# A nanobody against translation initiation factor IF-1

IF-1 is a small bacterial protein that helps the ribosome begin translation. The site considered here is a set of β-strands and adjoining loops, where aliphatic side chains and prolines lie beside polar and acidic groups.

Target sequence: MSRDDLIQLDGTVVEVLTDGNFKVETDTGQALLARLAGKLRKFRIRVILGDRVTVGVSPYDPSHGLILHRHREDNRGPAGPPPRRGNRR

Starting nanobody: QVQLVESGGGLVQAGDSLRLSCAASGRTSSTLAMGWFRQAPGKERERVASINWQNGRTDYADSVKGRFTISRDNAKRTLYLQMNTLKPEDTAVYYCAALFQSLKVYWGQGTQVTVSS

All structures and outcomes below come from computational prediction, and nothing has been measured in a laboratory. Residues are numbered sequentially along each chain, not by an antibody scheme.

At the outset, binder residues L32, F37, L99, V105 and W107 cover a hydrophobic surface formed by target I7, L9, P59, Y60 and P62. CDR2 meets target Q8 and D10. Each mutant is made from and compared with the current lead, initially the starting nanobody.

## The hydrophobic surface and its acidic edge

The first mutant, L32I in CDR1, leaves predicted affinity about the same. Isoleucine keeps leucine's contacts with target L9 and Q30 and adds T28, while binder Q101 loses touch with target Q30. The gain and loss may offset each other, and the mutation is not kept.

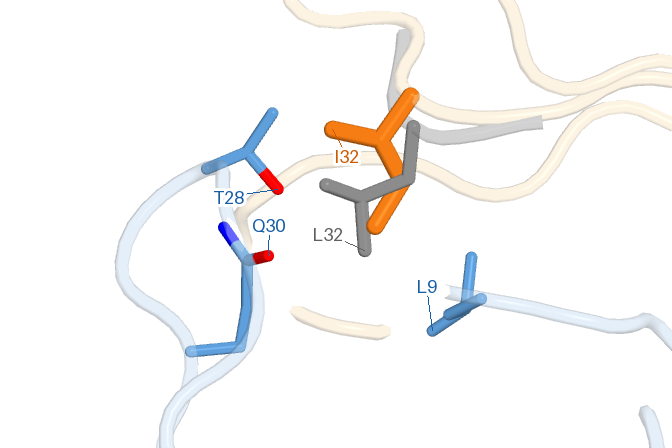
Binder L32I beside target L9, T28 and Q30, with the old side chain gray, the new one orange and target residues blue. The close-ups each come from a single predicted structure, whose polar contacts are dashed; the text goes by what most predictions agree on, which may be fewer bonds.

With N55R in CDR2 and V105T in CDR3, computed binding goes up. Position 55 trades a hydrogen bond to target D10 for a salt bridge to D27, despite the nearby positive charge of target R52. Threonine, similar in shape to valine, gives up target P62 but stays against P59 and hydrogen-bonds to its backbone. Elsewhere, binder Q101 gains target T28 and binder L99 loses target I7. Either mutation could supply the benefit, and both enter the current lead.

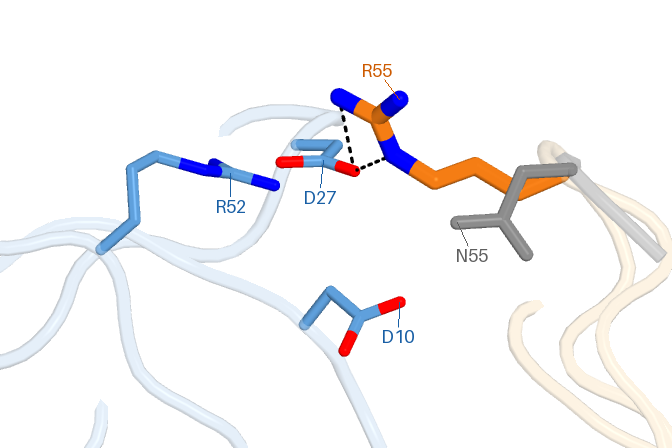
Binder N55R with target D10, D27 and R52.

Combining L32W with L99R in CDR3 makes predicted affinity decrease sharply. Both leucines rest on target L9 in the current lead, whereas the mutant cannot be placed reliably on the target. A bulky ring or a buried charge could each disrupt this nonpolar contact, and the pair is dropped.

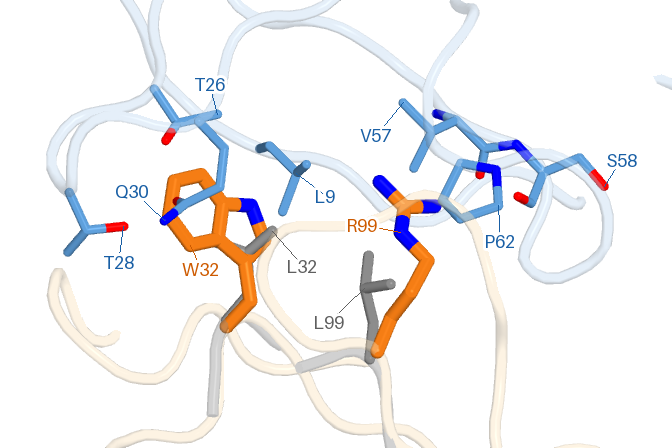
Binder L32W and L99R, laid onto the earlier design's pose, with target L9, T26, T28, Q30, V57, S58 and P62.

## The polar rim

N52S in CDR2 is disfavored by the calculation. In the current lead, binder N52 hydrogen-bonds to target D10, while serine only grazes target Q8. The shorter side chain probably cannot reach the carboxylate, so asparagine stays.

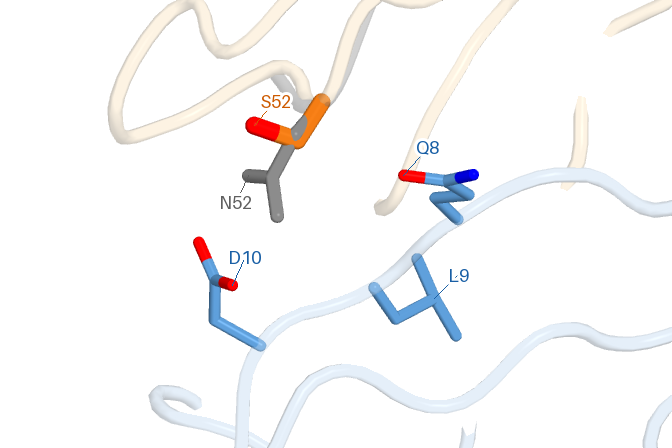
Binder N52S with target Q8, L9 and D10.

Computed binding holds steady with R55Y. Tyrosine replaces the salt bridge to target D27 with a hydrogen bond and packing, and binder Q54 and Q101 lose contact with target T28. Removing the like charge near target R52 may compensate for these losses. The current lead keeps arginine.

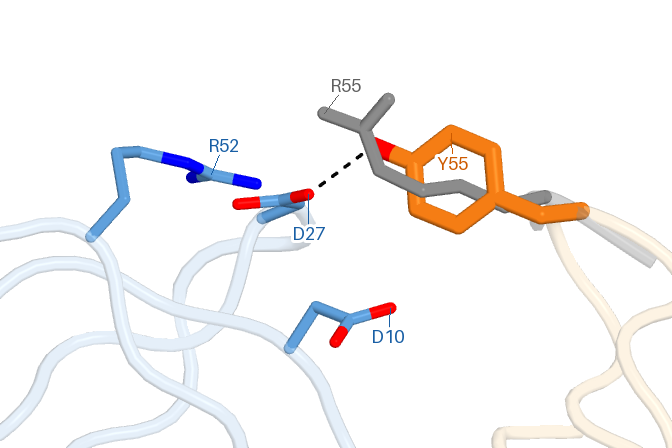
Binder R55Y with target D10, D27 and R52.

Q101K in CDR3 makes little difference to predicted affinity. Lysine lies against target T28 and Q30 just as glutamine does, and its charge finds no salt-bridge partner. The mutation is not carried forward.

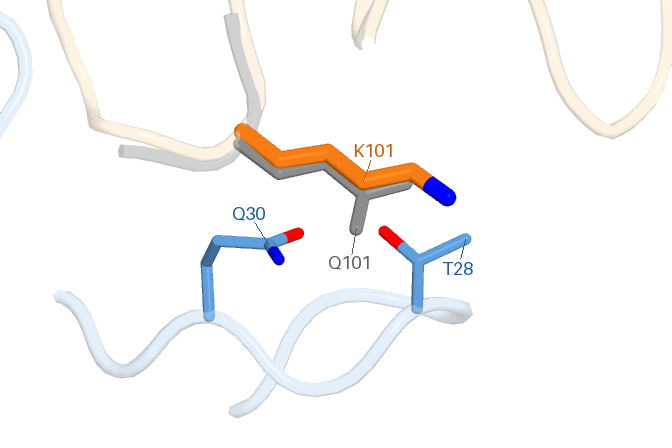
Binder Q101K with target T28 and Q30.

## CDR1 and CDR3 against the strands and proline loop

When L32R is paired with T105F, computed binding goes down steeply. No dependable complex emerges to show what becomes of the leucine's contacts with target L9 and Q30, or the threonine's bond to target P59. Arginine brings charge to a nonpolar contact, and phenylalanine adds bulk while removing a hydroxyl. Either could be responsible, and neither is kept.

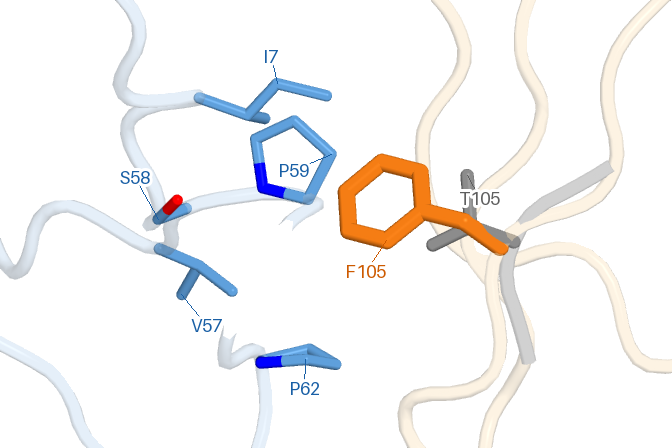
Binder T105F with target I7, V57, S58, P59 and P62.

The CDR1 mutation A33W is strongly disfavored by the calculation. Alanine only brushes target I7 and L9, whereas tryptophan presses against I7 and Q8. Although neighbors gain contacts with target D27 and T28, binder F37 and D59 lose their packing on target I7 and Q8, respectively, and binder R47 loses its hydrogen bond to the target L6 backbone. The ring appears to wedge the surfaces apart, so alanine remains.

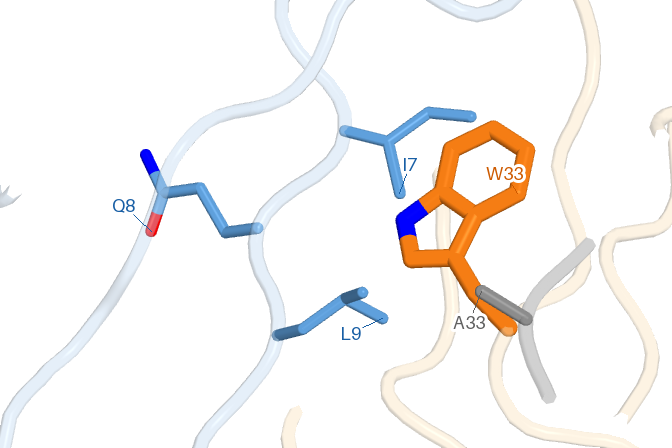
Binder A33W with target I7, Q8 and L9.

Predicted affinity decreases greatly with L103P in CDR3. The leucine spans target Q30, L32 and S63, and the proline mutant has no well-defined binding position. Proline has less reach and also restricts the backbone, either of which could spoil the fit. Leucine is retained.

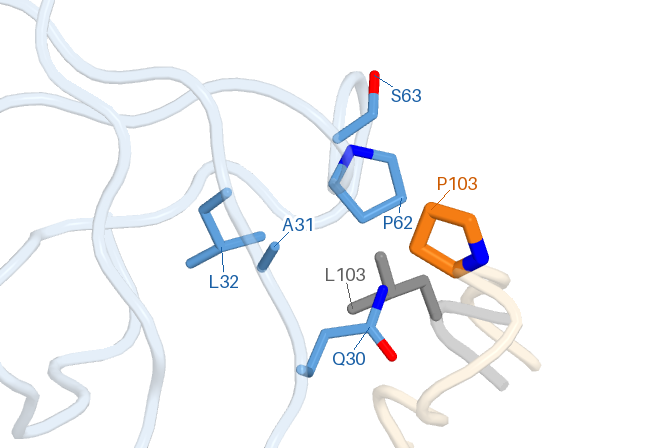
Binder L103P with target Q30, A31, L32, P62 and S63.

T105L sends computed binding far down and is set aside. Leucine lacks the hydroxyl that can bond to the target P59 backbone, and the predicted complex becomes uncertain. The starting valine also lacks a hydroxyl yet sits against P59, so leucine's greater length or different branching probably matters too.

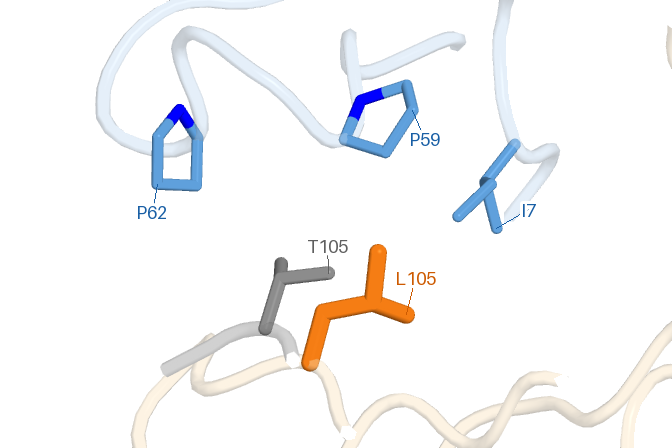
Binder T105L with target I7, P59 and P62.

## Around target Q8, L9 and D10

For D59V in CDR2 together with L99V, predicted affinity decreases. Binder V59 still touches target Q8 but loses aspartate's hydrogen bond, and binder V99 keeps target P62 but no longer reaches L9. New contacts around target T26 and T28 apparently do not make up the difference. The cost cannot be assigned to either mutation, and both are discarded.

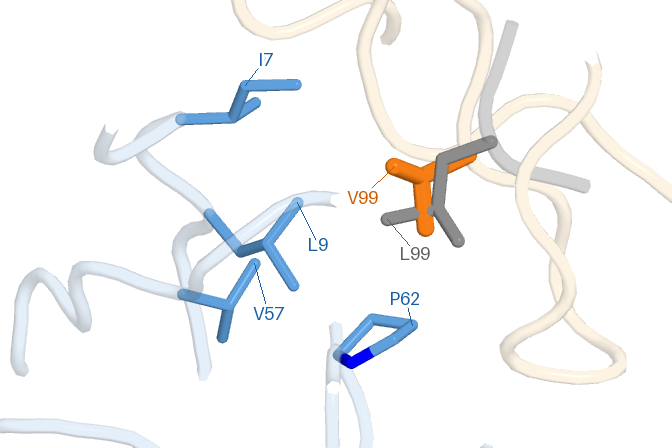
Binder L99V with target I7, L9, V57 and P62.

The double mutant N52G and R55P is heavily disfavored by the calculation. It removes the side chains that bond to target D10 and D27, and no trustworthy arrangement of the complex is found. Flexible glycine and rigid proline may also reshape CDR2. The current lead stands.

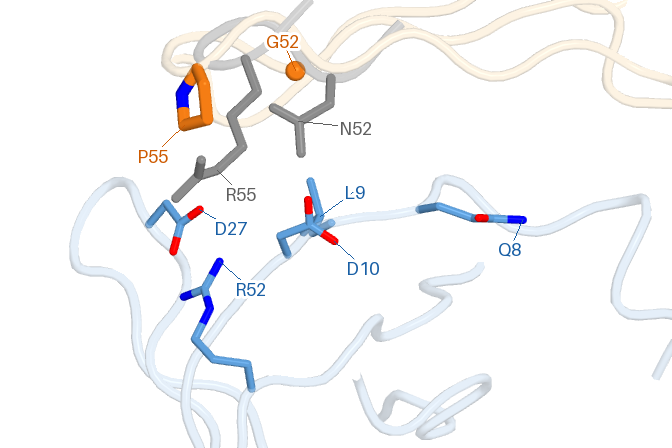
Binder R55P and N52G with target Q8, L9, D10, D27 and R52.

With L32W and D59Y, computed binding goes down by a wide margin. Large aromatics replace the leucine on target L9 and Q30 and the aspartate bonded to target Q8, leaving the binder's placement unresolved. Crowding is plausible, but L32W is not tested alone and cannot take sole blame. Neither mutation is adopted.

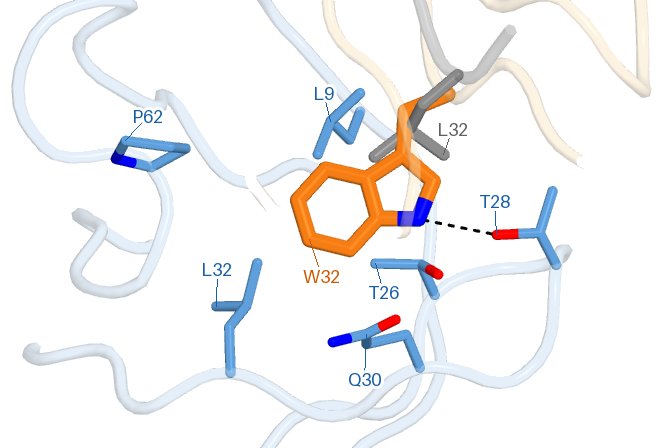
Binder L32W with target L9, T26, T28, Q30, L32 and P62.

Pairing R57L in CDR2 with L99I leaves predicted affinity essentially unchanged. Position 57 loses its salt bridge to target D10 and its hydrogen bond to Q8, while position 99 shifts from target L9 to I7 and keeps P62. Either the arginine contributes little, or gains such as a backbone hydrogen bond between binder R47 and target D5 compensate. The pair is not kept.

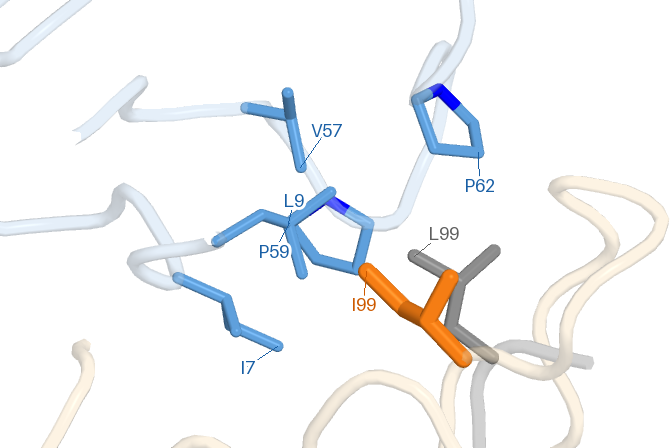
Binder L99I with target I7, L9, V57, P59 and P62.

The calculation neither favors nor disfavors R55Y combined with D59E. Tyrosine again hydrogen-bonds to target D27, and glutamate touches target Q8 without aspartate's hydrogen bond. Binder N52 and Q54 gain bonds to the target backbone at Q8 and D10, but N52 loses its bond to target D10 and binder F37 leaves target I7. This looks like an even exchange, and the current lead is unchanged.

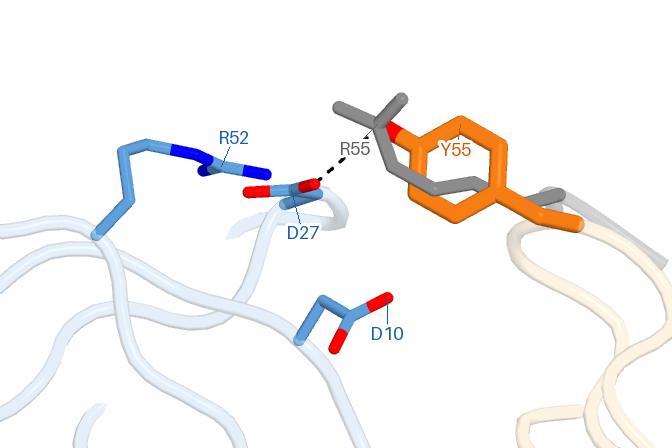
Binder R55Y beside target D10, D27 and R52.

## Packing near target I7 and Q30

S50T in CDR2 increases predicted affinity. Serine lightly touches target Q8, and threonine makes similarly faint contact with I7. Its extra methyl group may fill a small gap or steady the binder's strand, though the contacts alone do not explain the gain. This mutant becomes the current lead.

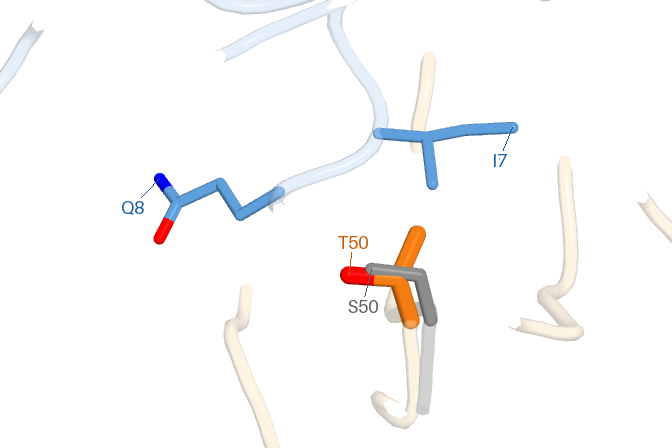
Binder S50T with target I7 and Q8.

With L103G, computed binding goes down sharply. Glycine removes the side chain lying on target Q30, L32 and S63, and the binder no longer settles reliably on the site. Since proline and glycine have opposite effects on flexibility, lost leucine packing is the simplest shared explanation. Leucine stays.

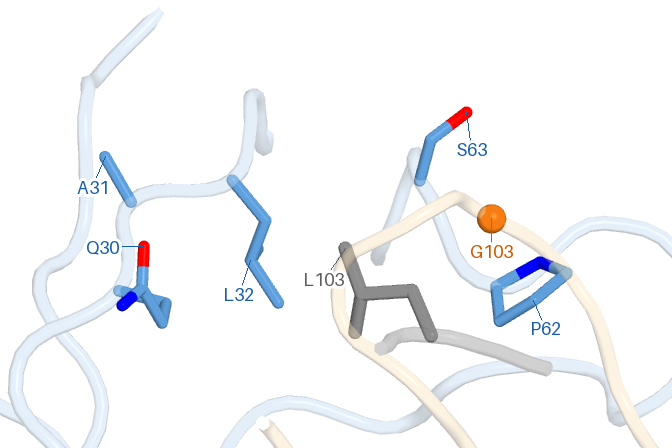
Binder L103G with target Q30, A31, L32, P62 and S63.

L32I, now made alongside T50, R55 and T105, is favored by the calculation and is kept. As before, isoleucine adds target T28 to L9 and Q30, while binder Q101 loses target Q30. This time binder N52 and Q54 also bond to the target backbone at Q8 and D10, and Q54 meets target L9. The intervening mutations may let CDR2 seat more closely, although the same added contacts bring no net gain in the R55Y and D59E mutant.

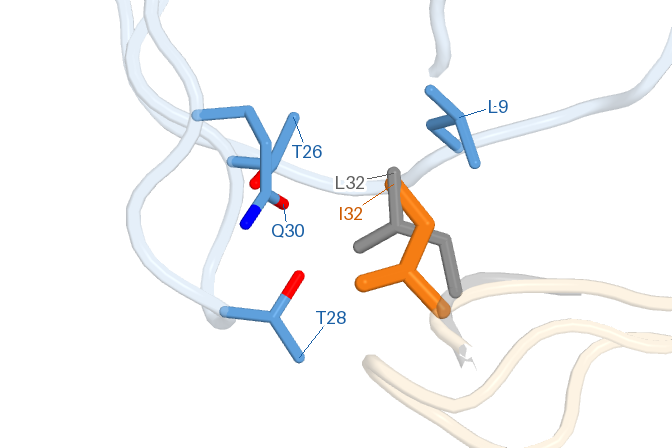
Binder L32I with target L9, T26, T28 and Q30.

## The whole interface

The best design carries L32I, S50T, N55R and V105T. Its predicted affinity is far higher than that of the starting nanobody, and its interface is modelled with confidence.

Final sequence: QVQLVESGGGLVQAGDSLRLSCAASGRTSSTIAMGWFRQAPGKERERVATINWQRGRTDYADSVKGRFTISRDNAKRTLYLQMNTLKPEDTAVYYCAALFQSLKTYWGQGTQVTVSS

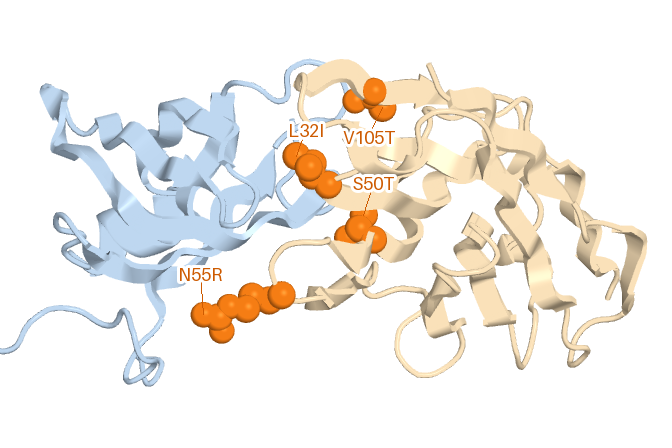
The final complex, with the target pale blue, the binder pale orange and the side chains that differ from the start as orange spheres.

On IF-1's hydrophobic surface, the predictions favor medium-sized aliphatic side chains. Binder I32 and L99 cover target L9, and binder L103 spans target Q30, L32, P62 and S63. Framework F37 and W107, which are not varied, complete the cover over target I7, P59 and Y60. Small residues suit the spaces between: alanine at binder position 33, threonine at 50, and threonine at 105, where it can bond to the target P59 backbone.

Along the polar edge, the predictions favor hydrogen-bonding partners, with binder N52 facing target D10, binder D59 facing target Q8, and arginine or tyrosine at 55 facing target D27. Binder position 101 accepts lysine, and 57 accepts leucine, at least alongside L99I.

The calculations argue against shortening binder N52, removing the leucine at 103, or adding bulk at 33 or 105. On the evidence of double mutants only, they also disfavor tryptophan or arginine at 32, arginine at 99, and glycine with proline in CDR2. Modest changes of shape fare better here than large ones, and their computed value can depend on the other mutations present.